# Reshaping a nanobody against an RNA 2',3'-cyclic phosphodiesterase

A phenylalanine on a β-strand marked the site, with hydrophobic side chains from a nanobody's CDR3 loop gathered around its ring. It belonged to the target, an RNA 2',3'-cyclic phosphodiesterase from Pseudonocardiaceae. Every structure and binding effect here was computed, so each is a plausible guess and none is a measurement.

Target sequence: MSLFSAIFPPEDVVEELRDALRPYRAAHPRLRWQDPARWHVTIRFFGEAEPAGQLAGLDRVTAPVLRLRGSGAFHRVLWIGVDGALAELGEAAHVPPDWRPHLPVARGAVLPRVEFTGREWTATEVALVSSHPAQGYSVLDRVPLSTSDA

Starting nanobody: EVQLVESGGGVVQPGGSLRLSCAASGFIYRLSYSYWYRQAAGIERELIASITSGGTTKYADSVKGRFTISRDNSENTMYLQMNSLRAEDTGLYYCVKKFVELIGGRLLWEDYHWGQGTLVTVSS

Predicted starting complex, target first:
């Protein structure tokens, strides 16, 4: 179906963001809020491409330290910003030069500004995900990112 | 609010034909992927046909050569032409649309909607 590569935040980061979003969800019940289990940072969107080889070379990328911070809106999507050293991963994944990592959380007509600064976390792997209408997300492959030996 | 309404189901003899329609409302400008699923009693939903925004089609082996997915010029209606129908084609047929919104070639949002289904019965 739709194929993409992504980083999924760990459970403690998801819980932190879920708690921070609770008052916004209560104040904006008409928005379509994304299931926290589906929160991700897309690296690359492949569309209907074949899955083989799409994570090639990423195992050499140093696992970045990331932080969810701030928010923005584009068209009708509310996203949470992502801070961290993602340039190496972007280059290895052949992401377009204007890549701006984000984590979408809601869709709708009237989007709030979310004030949020999350904890730091290490992105330890990239997942290759197939999106299906019936089953939702299926992880087809994972590649661990390199840990620093410094 | 996106709504999908299927029509064209009914009872038909083996070897017959039906044309299903799926009318969509509430969306205009997004990249969309369109699908037909079917579900026989006691079985999981089966993807039988798909068509991309660019017009590329795919079919399950069970229907290949007999079924044709298409859409009209308005992009608001999708069709499934079903020929040479068999008893095993009996089931509830769903249209599904997935909307993909990109920013700079990157995934911003992905969302999908299901119709209520239209019943096809192939019986002597």
């Amino acid at each position: 179906m739709s194929l993409f590569s992504a980083i999924f935040p760990p459970e403690d980061v998801v819980e932190e963001l879920r708690d921070a979003l609770r008052p916004y969800r209560a104040a904006h019940p008409r928005l379509r809020w994304q299931d926290p289990a589906r929160w991700h940072v897309t690296i690359r969107f492949f569309g209907e491409a074949e899955p083989a080889g799409q994570l090639a070379g990423l195992d050499r990328v140093t696992a970045p330290v990331l932080r969810l911070r701030g928010s923005g809106a584009f068209h009708r999507v509310l996203w949470i910003g992502v801070d961290g050293a993602l340039a190496e991963l972007g280059e290895a994944a052949h992401v377009p030069p204007d890549w701006r990592p984000h984590l979408p959380v809601a869709r709708g007509a009237v989007l709030p500004r979310v004030e949020f600064t999350g904890r730091e976390w290490t992105a330890t792997e990239v997942a290759l995900v197939s999106s299906h209408p019936a089953q939702g997300y299926s992880v087809l492959d994972r590649v661990p990112l390199s840990t620093s030996d410094a | 609010e996106v709504q999908l309404v299927e029509s064209g189901g009914g009872v038909v003899q083996p070897g017959g034909s039906l044309r299903l329609s799926c009318a969509a409302s509430g969306f205009i400008y997004r990249l969309s992927y369109s699908y037909w699923y079917r579900q026989a009693a006691g079985i999981e939903r089966e993807l039988i046909a798909s068509i991309t925004s660019g017009g590329t089609t795919k079919y399950a082996d069970s229907v290949k050569g007999r079924f044709t997915i298409s859409r009209d010029n308005s992009e608001n209606t999708m069709y499934l032409q079903m020929n040479s129908l068999r008893a095993e084609d009996t089931g509830l047929y769903y249209c599904v649309k997935k909307f993909v919104e990109l920013i700079g070639g990157r995934l911003l949002w992905e969302d999908y909607h299901w119709g209520q289904g239209t019943l096809v019965t192939v019986s002597s």

Each trial made substitutions in the reference, the best binder up to that point. Residues are numbered sequentially along each chain, not by an antibody scheme.

## Trial 1: Y35F and W109Y

With Y35F and W109Y introduced, predicted affinity fell sharply. In CDR3, W109 had rested against target Q34, V77 and the strand from P104 to R107, while Y35 in CDR1 met target M1 and P133. Both replacements were aromatic, yet the variant could not be placed reliably, leaving the cause unresolved.

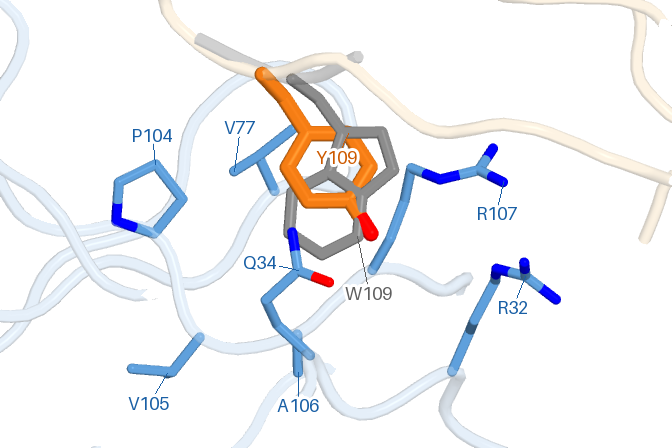
W109Y near target Q34, V77 and P104 to R107, with the old side chain gray, the new one orange and target residues blue. Throughout, dashed lines are the polar contacts of just the one model drawn; the text counts only contacts that most of the models share.

## Trial 2: R30E and W109T

With R30E and W109T in place, the binder was predicted to bind far worse. No dependable pose emerged. Since R30 in CDR1 had made no lasting contact, the likelier cause was trading the broad ring system of W109 for a small threonine.

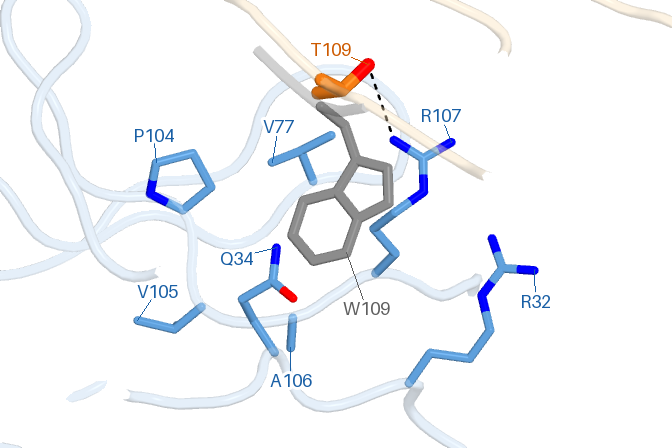
W109T beside target Q34, V77 and P104 to R107.

## Trial 3: S53P and L107I

The binder bearing S53P and L107I outperformed the reference in the prediction. Position 53 in CDR2 had no stable contact before or after. In CDR3, I107 kept leucine's packing against target F4, T42 and F45 and added backbone hydrogen bonds to target T42 and H102. Isoleucine's branching near the backbone favors extended conformations, which may have helped, though proline could also have contributed. Both substitutions were carried forward.

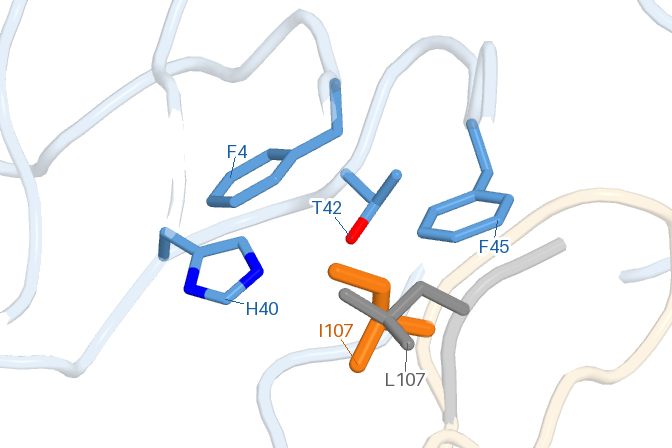
L107I among target F4, H40, T42 and F45.

## Trial 4: Y29G and K98L

Y29G with K98L was a large predicted setback. K98 in CDR3 had hydrogen-bonded to target S2 and the backbone of S131, whereas leucine, with no side-chain donor, only grazed S2. Glycine in CDR1 also gave up Y29's contact with target R107. Either loss could have mattered.

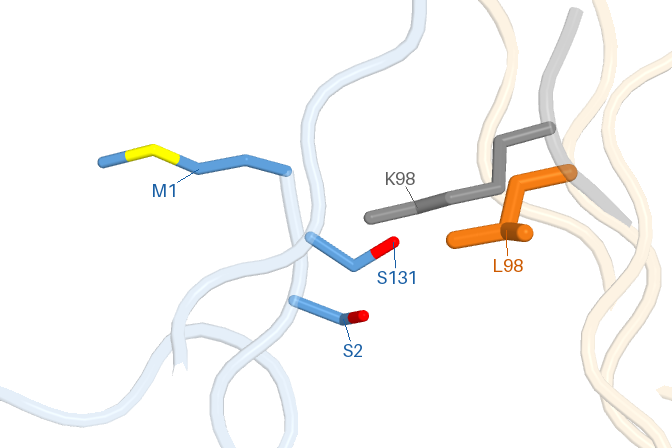
K98L near target M1, S2 and S131.

## Trial 5: I103V and I107Y

For the I103V and I107Y variant, computed binding showed a loss relative to the reference. In CDR3, V103 kept target F74 but exchanged W99 for H75. Y107 reached target H40 while losing F4 and the backbone hydrogen bond to T42. The backbone bond between binder G105 and target F45 also disappeared, suggesting a less well seated loop.

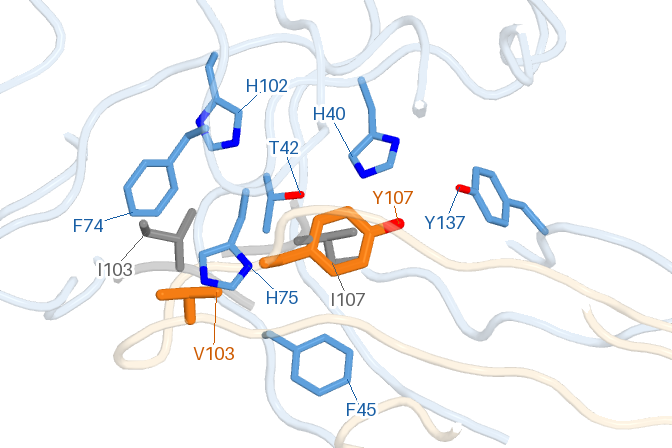
I107Y and I103V with target H40, T42, F45, F74 and H75.

## Trial 6: Y33L and W109E

Y33L and W109E seemed strongly unfavorable to modelled binding. E109 lost the tryptophan's packing and made only a backbone hydrogen bond to target R107. In CDR1, L33 kept target S2 but lost F45, and the whole binder shifted. A negative charge near the target's arginine apparently could not replace the missing aromatic surfaces.

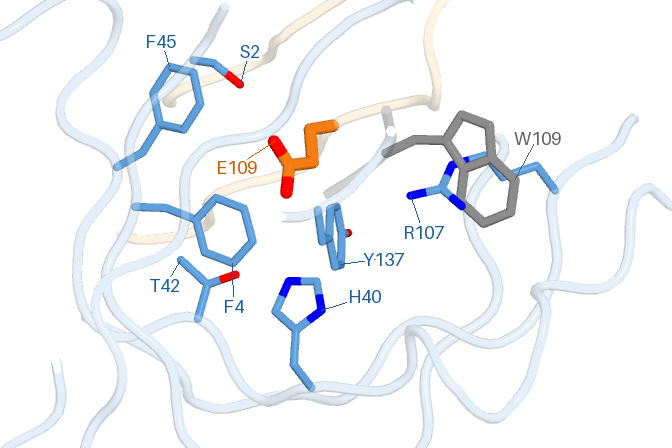
W109E, with target F4, H40, F45 and R107 among the residues drawn.

## Trial 7: E101R and D111E

Once E101R and D111E were introduced, expected affinity dropped steeply. In CDR3, E101 had formed a salt bridge with target R107 and a hydrogen bond with H75, while binder D111 paired with target R32. The variant's position was too uncertain to read. D111E preserved charge, so repulsion between the new arginine and target R107 was the more obvious suspect.

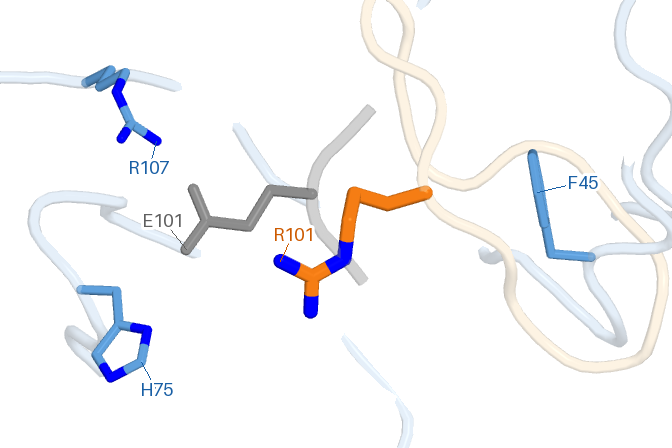
E101R laid onto the earlier design's pose, near target F45, H75 and R107.

## Trial 8: R106D and D111F

Carrying R106D and D111F, the binder was expected to bind much more weakly. R106 in CDR3 had lain against target T42, V95 and W99, a reach that short aspartate might lack. Phenylalanine could not reproduce D111's salt bridge to target R32. Without a trustworthy pose, both explanations remained tentative.

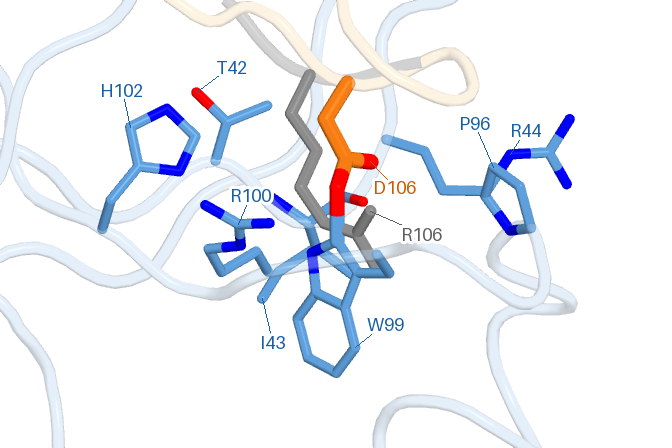
R106D near target T42, W99, R100 and H102.

## Trial 9: R30D and R106Q

The binder bearing R30D and R106Q was predicted to outperform the reference. Q106 lay against target T42, W99 and H102, hydrogen-bonding to W99 and the backbone of R100. A neutral amide both donates and accepts hydrogen bonds, which plausibly suited this spot. Binder position 30 still made no persistent contact, and I107 lost its packing against target T42 and its bond to H102. The pair entered the reference together.

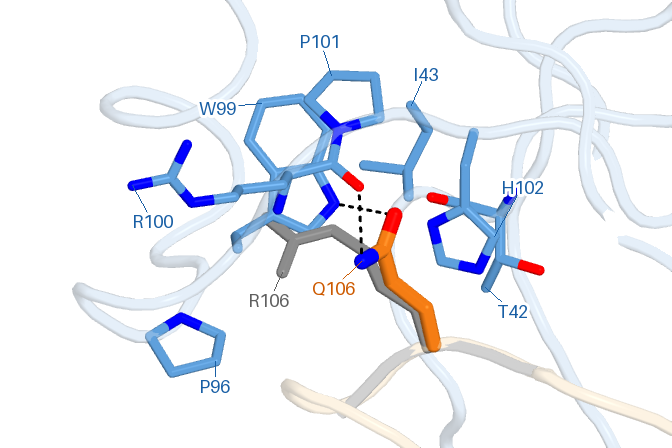
R106Q among target T42, W99, R100 and H102.

## Trial 10: V96F and W109S

V96F with W109S was likely a major setback for computed binding. At the base of CDR3, F96 met target P133 as valine had. S109 hydrogen-bonded to target R107 but lost all of the tryptophan's packing. Every replacement of W109 had now accompanied a large loss, implicating its broad rings, although it was never changed alone.

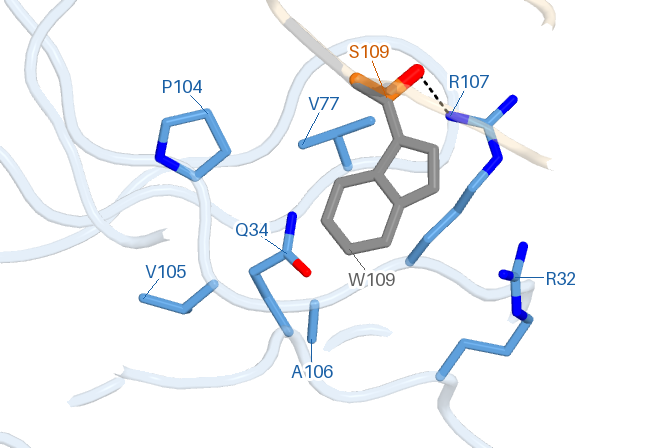
W109S beside target Q34, V77 and P104 to R107.

## Trial 11: G104A and I107V

When binding was modelled for G104A and I107V, the result was a loss. In CDR3, A104 merely skimmed the target loop around P96 and D98, much as glycine had. The shorter V107 lost target F4, and its backbone hydrogen bond moved from T42 to H102. As with tyrosine, giving up the F4 contact and the T42 bond may have been costly.

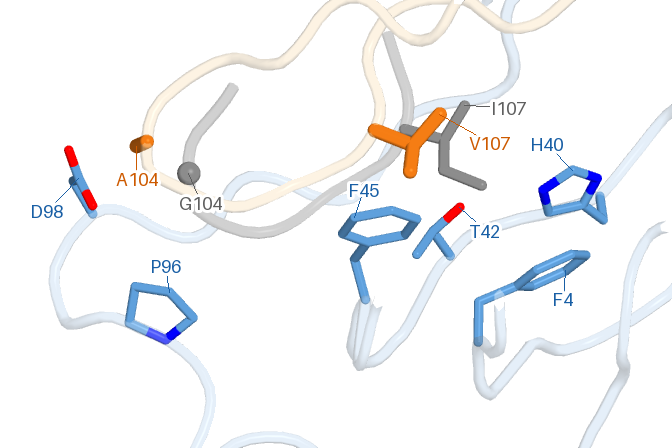
I107V and G104A with target F4, T42, F45, P96 and D98.

## Trial 12: T52K and L108A

Placed in the reference, T52K and L108A appeared highly unfavorable to predicted binding. In CDR2, K52 touched target E48 but lost threonine's hydrogen bond and formed no salt bridge. In CDR3, L108 had covered target F74 and V77, whereas alanine scarcely reached the surface. Leaving this hydrophobic patch unfilled may explain why the loop's backbone bonds to target T42 and F45 also vanished.

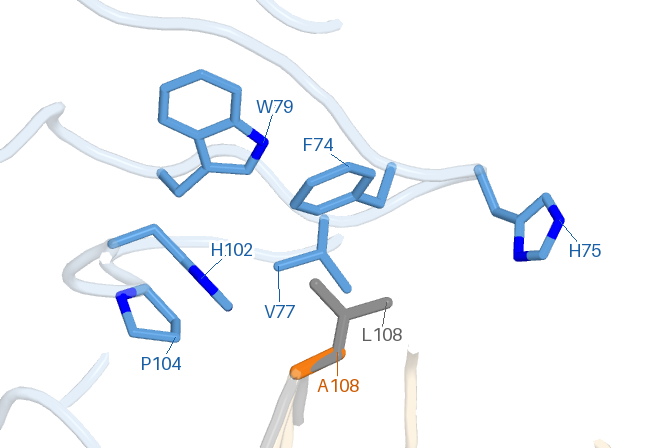
L108A near target F74, V77, H102 and P104.

## Trial 13: Y29G and Y112T

With Y29G and Y112T introduced, predicted affinity rose. G29 lost contact with target R107. In CDR3, T112 kept target P133 but lost tyrosine's hydrogen bonds to target S131 and the H132 backbone. Binder K98 gained a bond to S131, but the contacts did not readily explain the improvement. Both substitutions were kept. With Y29G tolerated here, K98L became the likelier cause of the loss in trial 4.

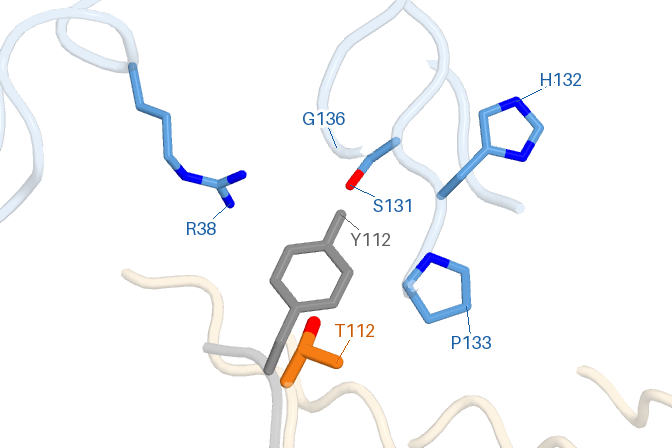
Y112T beside target S131, H132 and P133.

## Trial 14: G104W and L108W

With G104W and L108W in place, the binder was predicted to bind worse. W104 only brushed target P96 and D98. W108 retained target F74 and V77, adding W79, H102 and a hydrogen bond to the F74 backbone. However, binder G105 lost its backbone bond to target F45, so the added bulk may have displaced the loop.

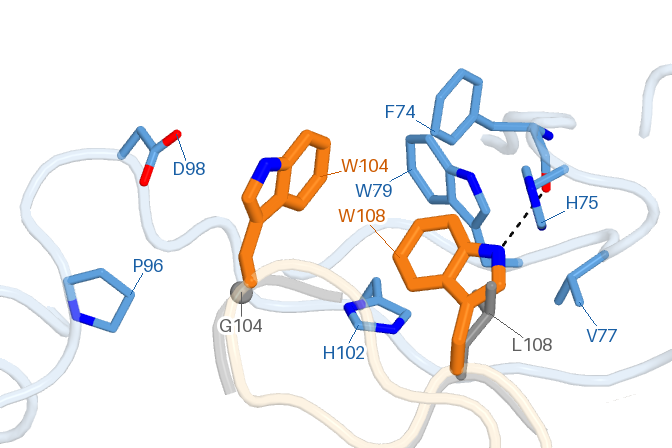
L108W and G104W with target F74, V77, W79, P96 and D98.

## Trial 15: Y35M and K98V

The binder bearing Y35M and K98V underperformed the reference in the calculation. M35 preserved the contact with target P133. V98 hardly reached that proline and lost lysine's hydrogen bonds to target S2 and S131, again suggesting that these serines called for a long, polar partner.

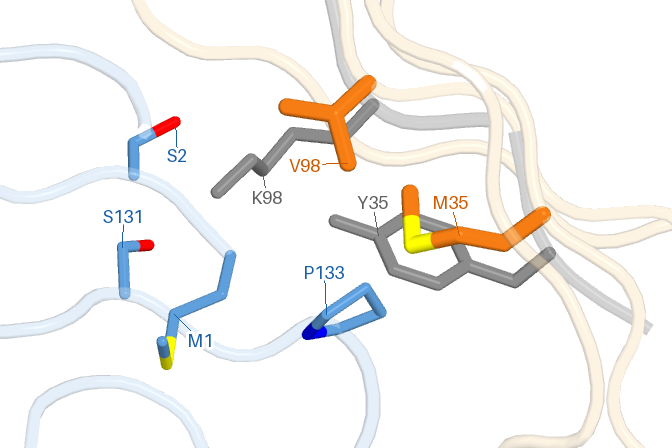
K98V and Y35M near target M1, S2, S131 and P133.

## Trial 16: I103L and G105Y

I103L with G105Y was likely a wash for predicted binding. L103 met target F74 as isoleucine had. In CDR3, Y105 preserved the backbone bond to target F45 and added packing against R44 and P96, while binder Q106 lost its bond to target R100. Gains and losses may have cancelled, and the reference stayed unchanged.

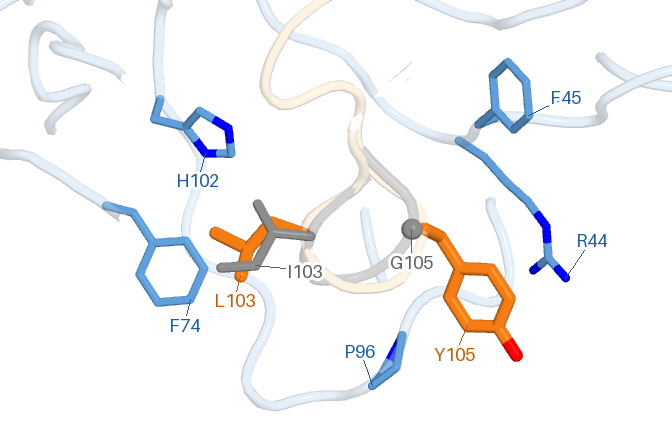
G105Y and I103L with target R44, F45, F74 and P96.

## Trial 17: K98V and L108I

For K98V with L108I, modelled binding came out below the reference. V98 again lacked the bonds to target S2 and S131. I108 still covered target F74 and V77, but binder G105 lost its bond to target F45, and binder I107 left target F4. The recurring loss with K98V pointed to the missing lysine without clearing L108I.

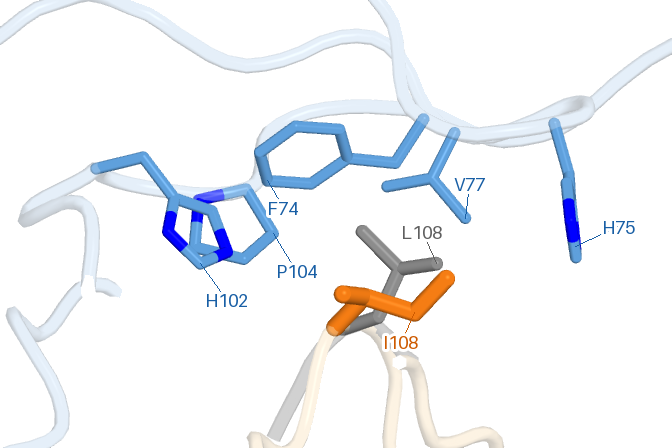
L108I among target F74, V77, H102 and P104.

## Trial 18: E101S and L108Y

E101S and L108Y seemed very unfavorable to computed binding. S101 lost the salt bridge to target R107 and found no regular partner. Y108 kept target F74 and V77 and hydrogen-bonded to the F74 backbone. Together with trial 7, this suggested that the acidic side chain mattered, though the larger residue at 108 may also have hurt.

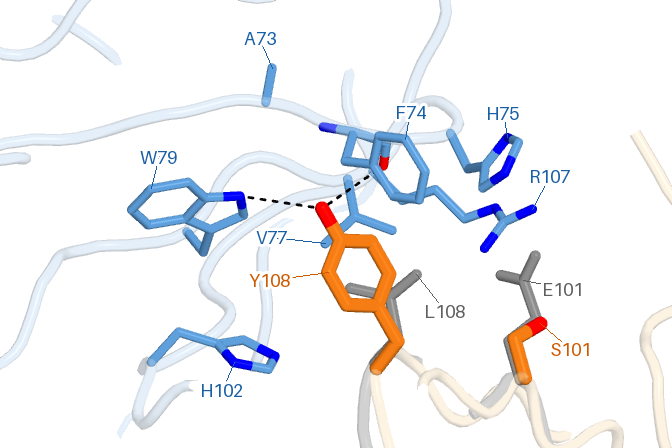
L108Y and E101S with target F74, H75, V77 and R107.

## What the target wants from a binder

The best design came from trial 13 and carried Y29G, R30D, S53P, R106Q, L107I and Y112T. It was predicted to bind far better than the starting nanobody, with a confidently modelled interface.

Final nanobody: EVQLVESGGGVVQPGGSLRLSCAASGFIGDLSYSYWYRQAAGIERELIASITPGGTTKYADSVKGRFTISRDNSENTMYLQMNSLRAEDTGLYYCVKKFVELIGGQILWEDTHWGQGTLVTVSS

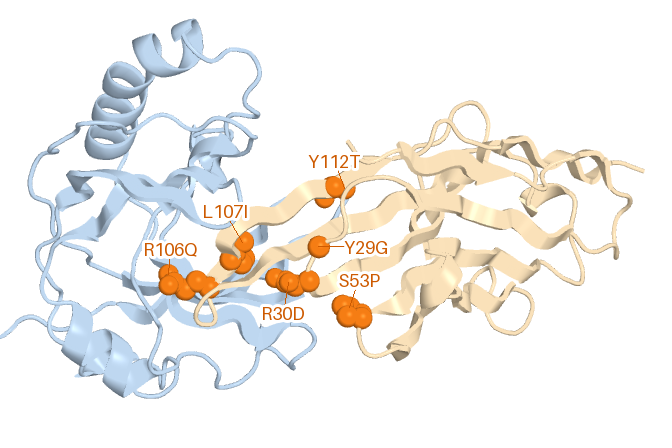
The final complex, with the target pale blue, the binder pale orange and side chains that differ from the start as orange spheres.

The predictions favored an interface carried mainly by CDR3. Its hydrophobic core had tryptophan at 109 against target V77 and P104 to R107, leucine at 108 on target F74 and V77, and isoleucine at 107 on target F4 and F45. Around that core, they favored lysine at 98 for target S2 and S131, glutamate at 101 for target R107, glutamine at 106 for target W99 and R100, and aspartate at 111 for target R32. Because substitutions came in pairs, each preference remained an inference.

The predictions argued against replacing binder W109, making position 98 hydrophobic, removing the acidic partners of the target's arginines, or resizing 107 and 108. They also favored preserving the loop's backbone bonds to target T42 and F45, since extra side-chain contacts did not rescue the variants that lost them.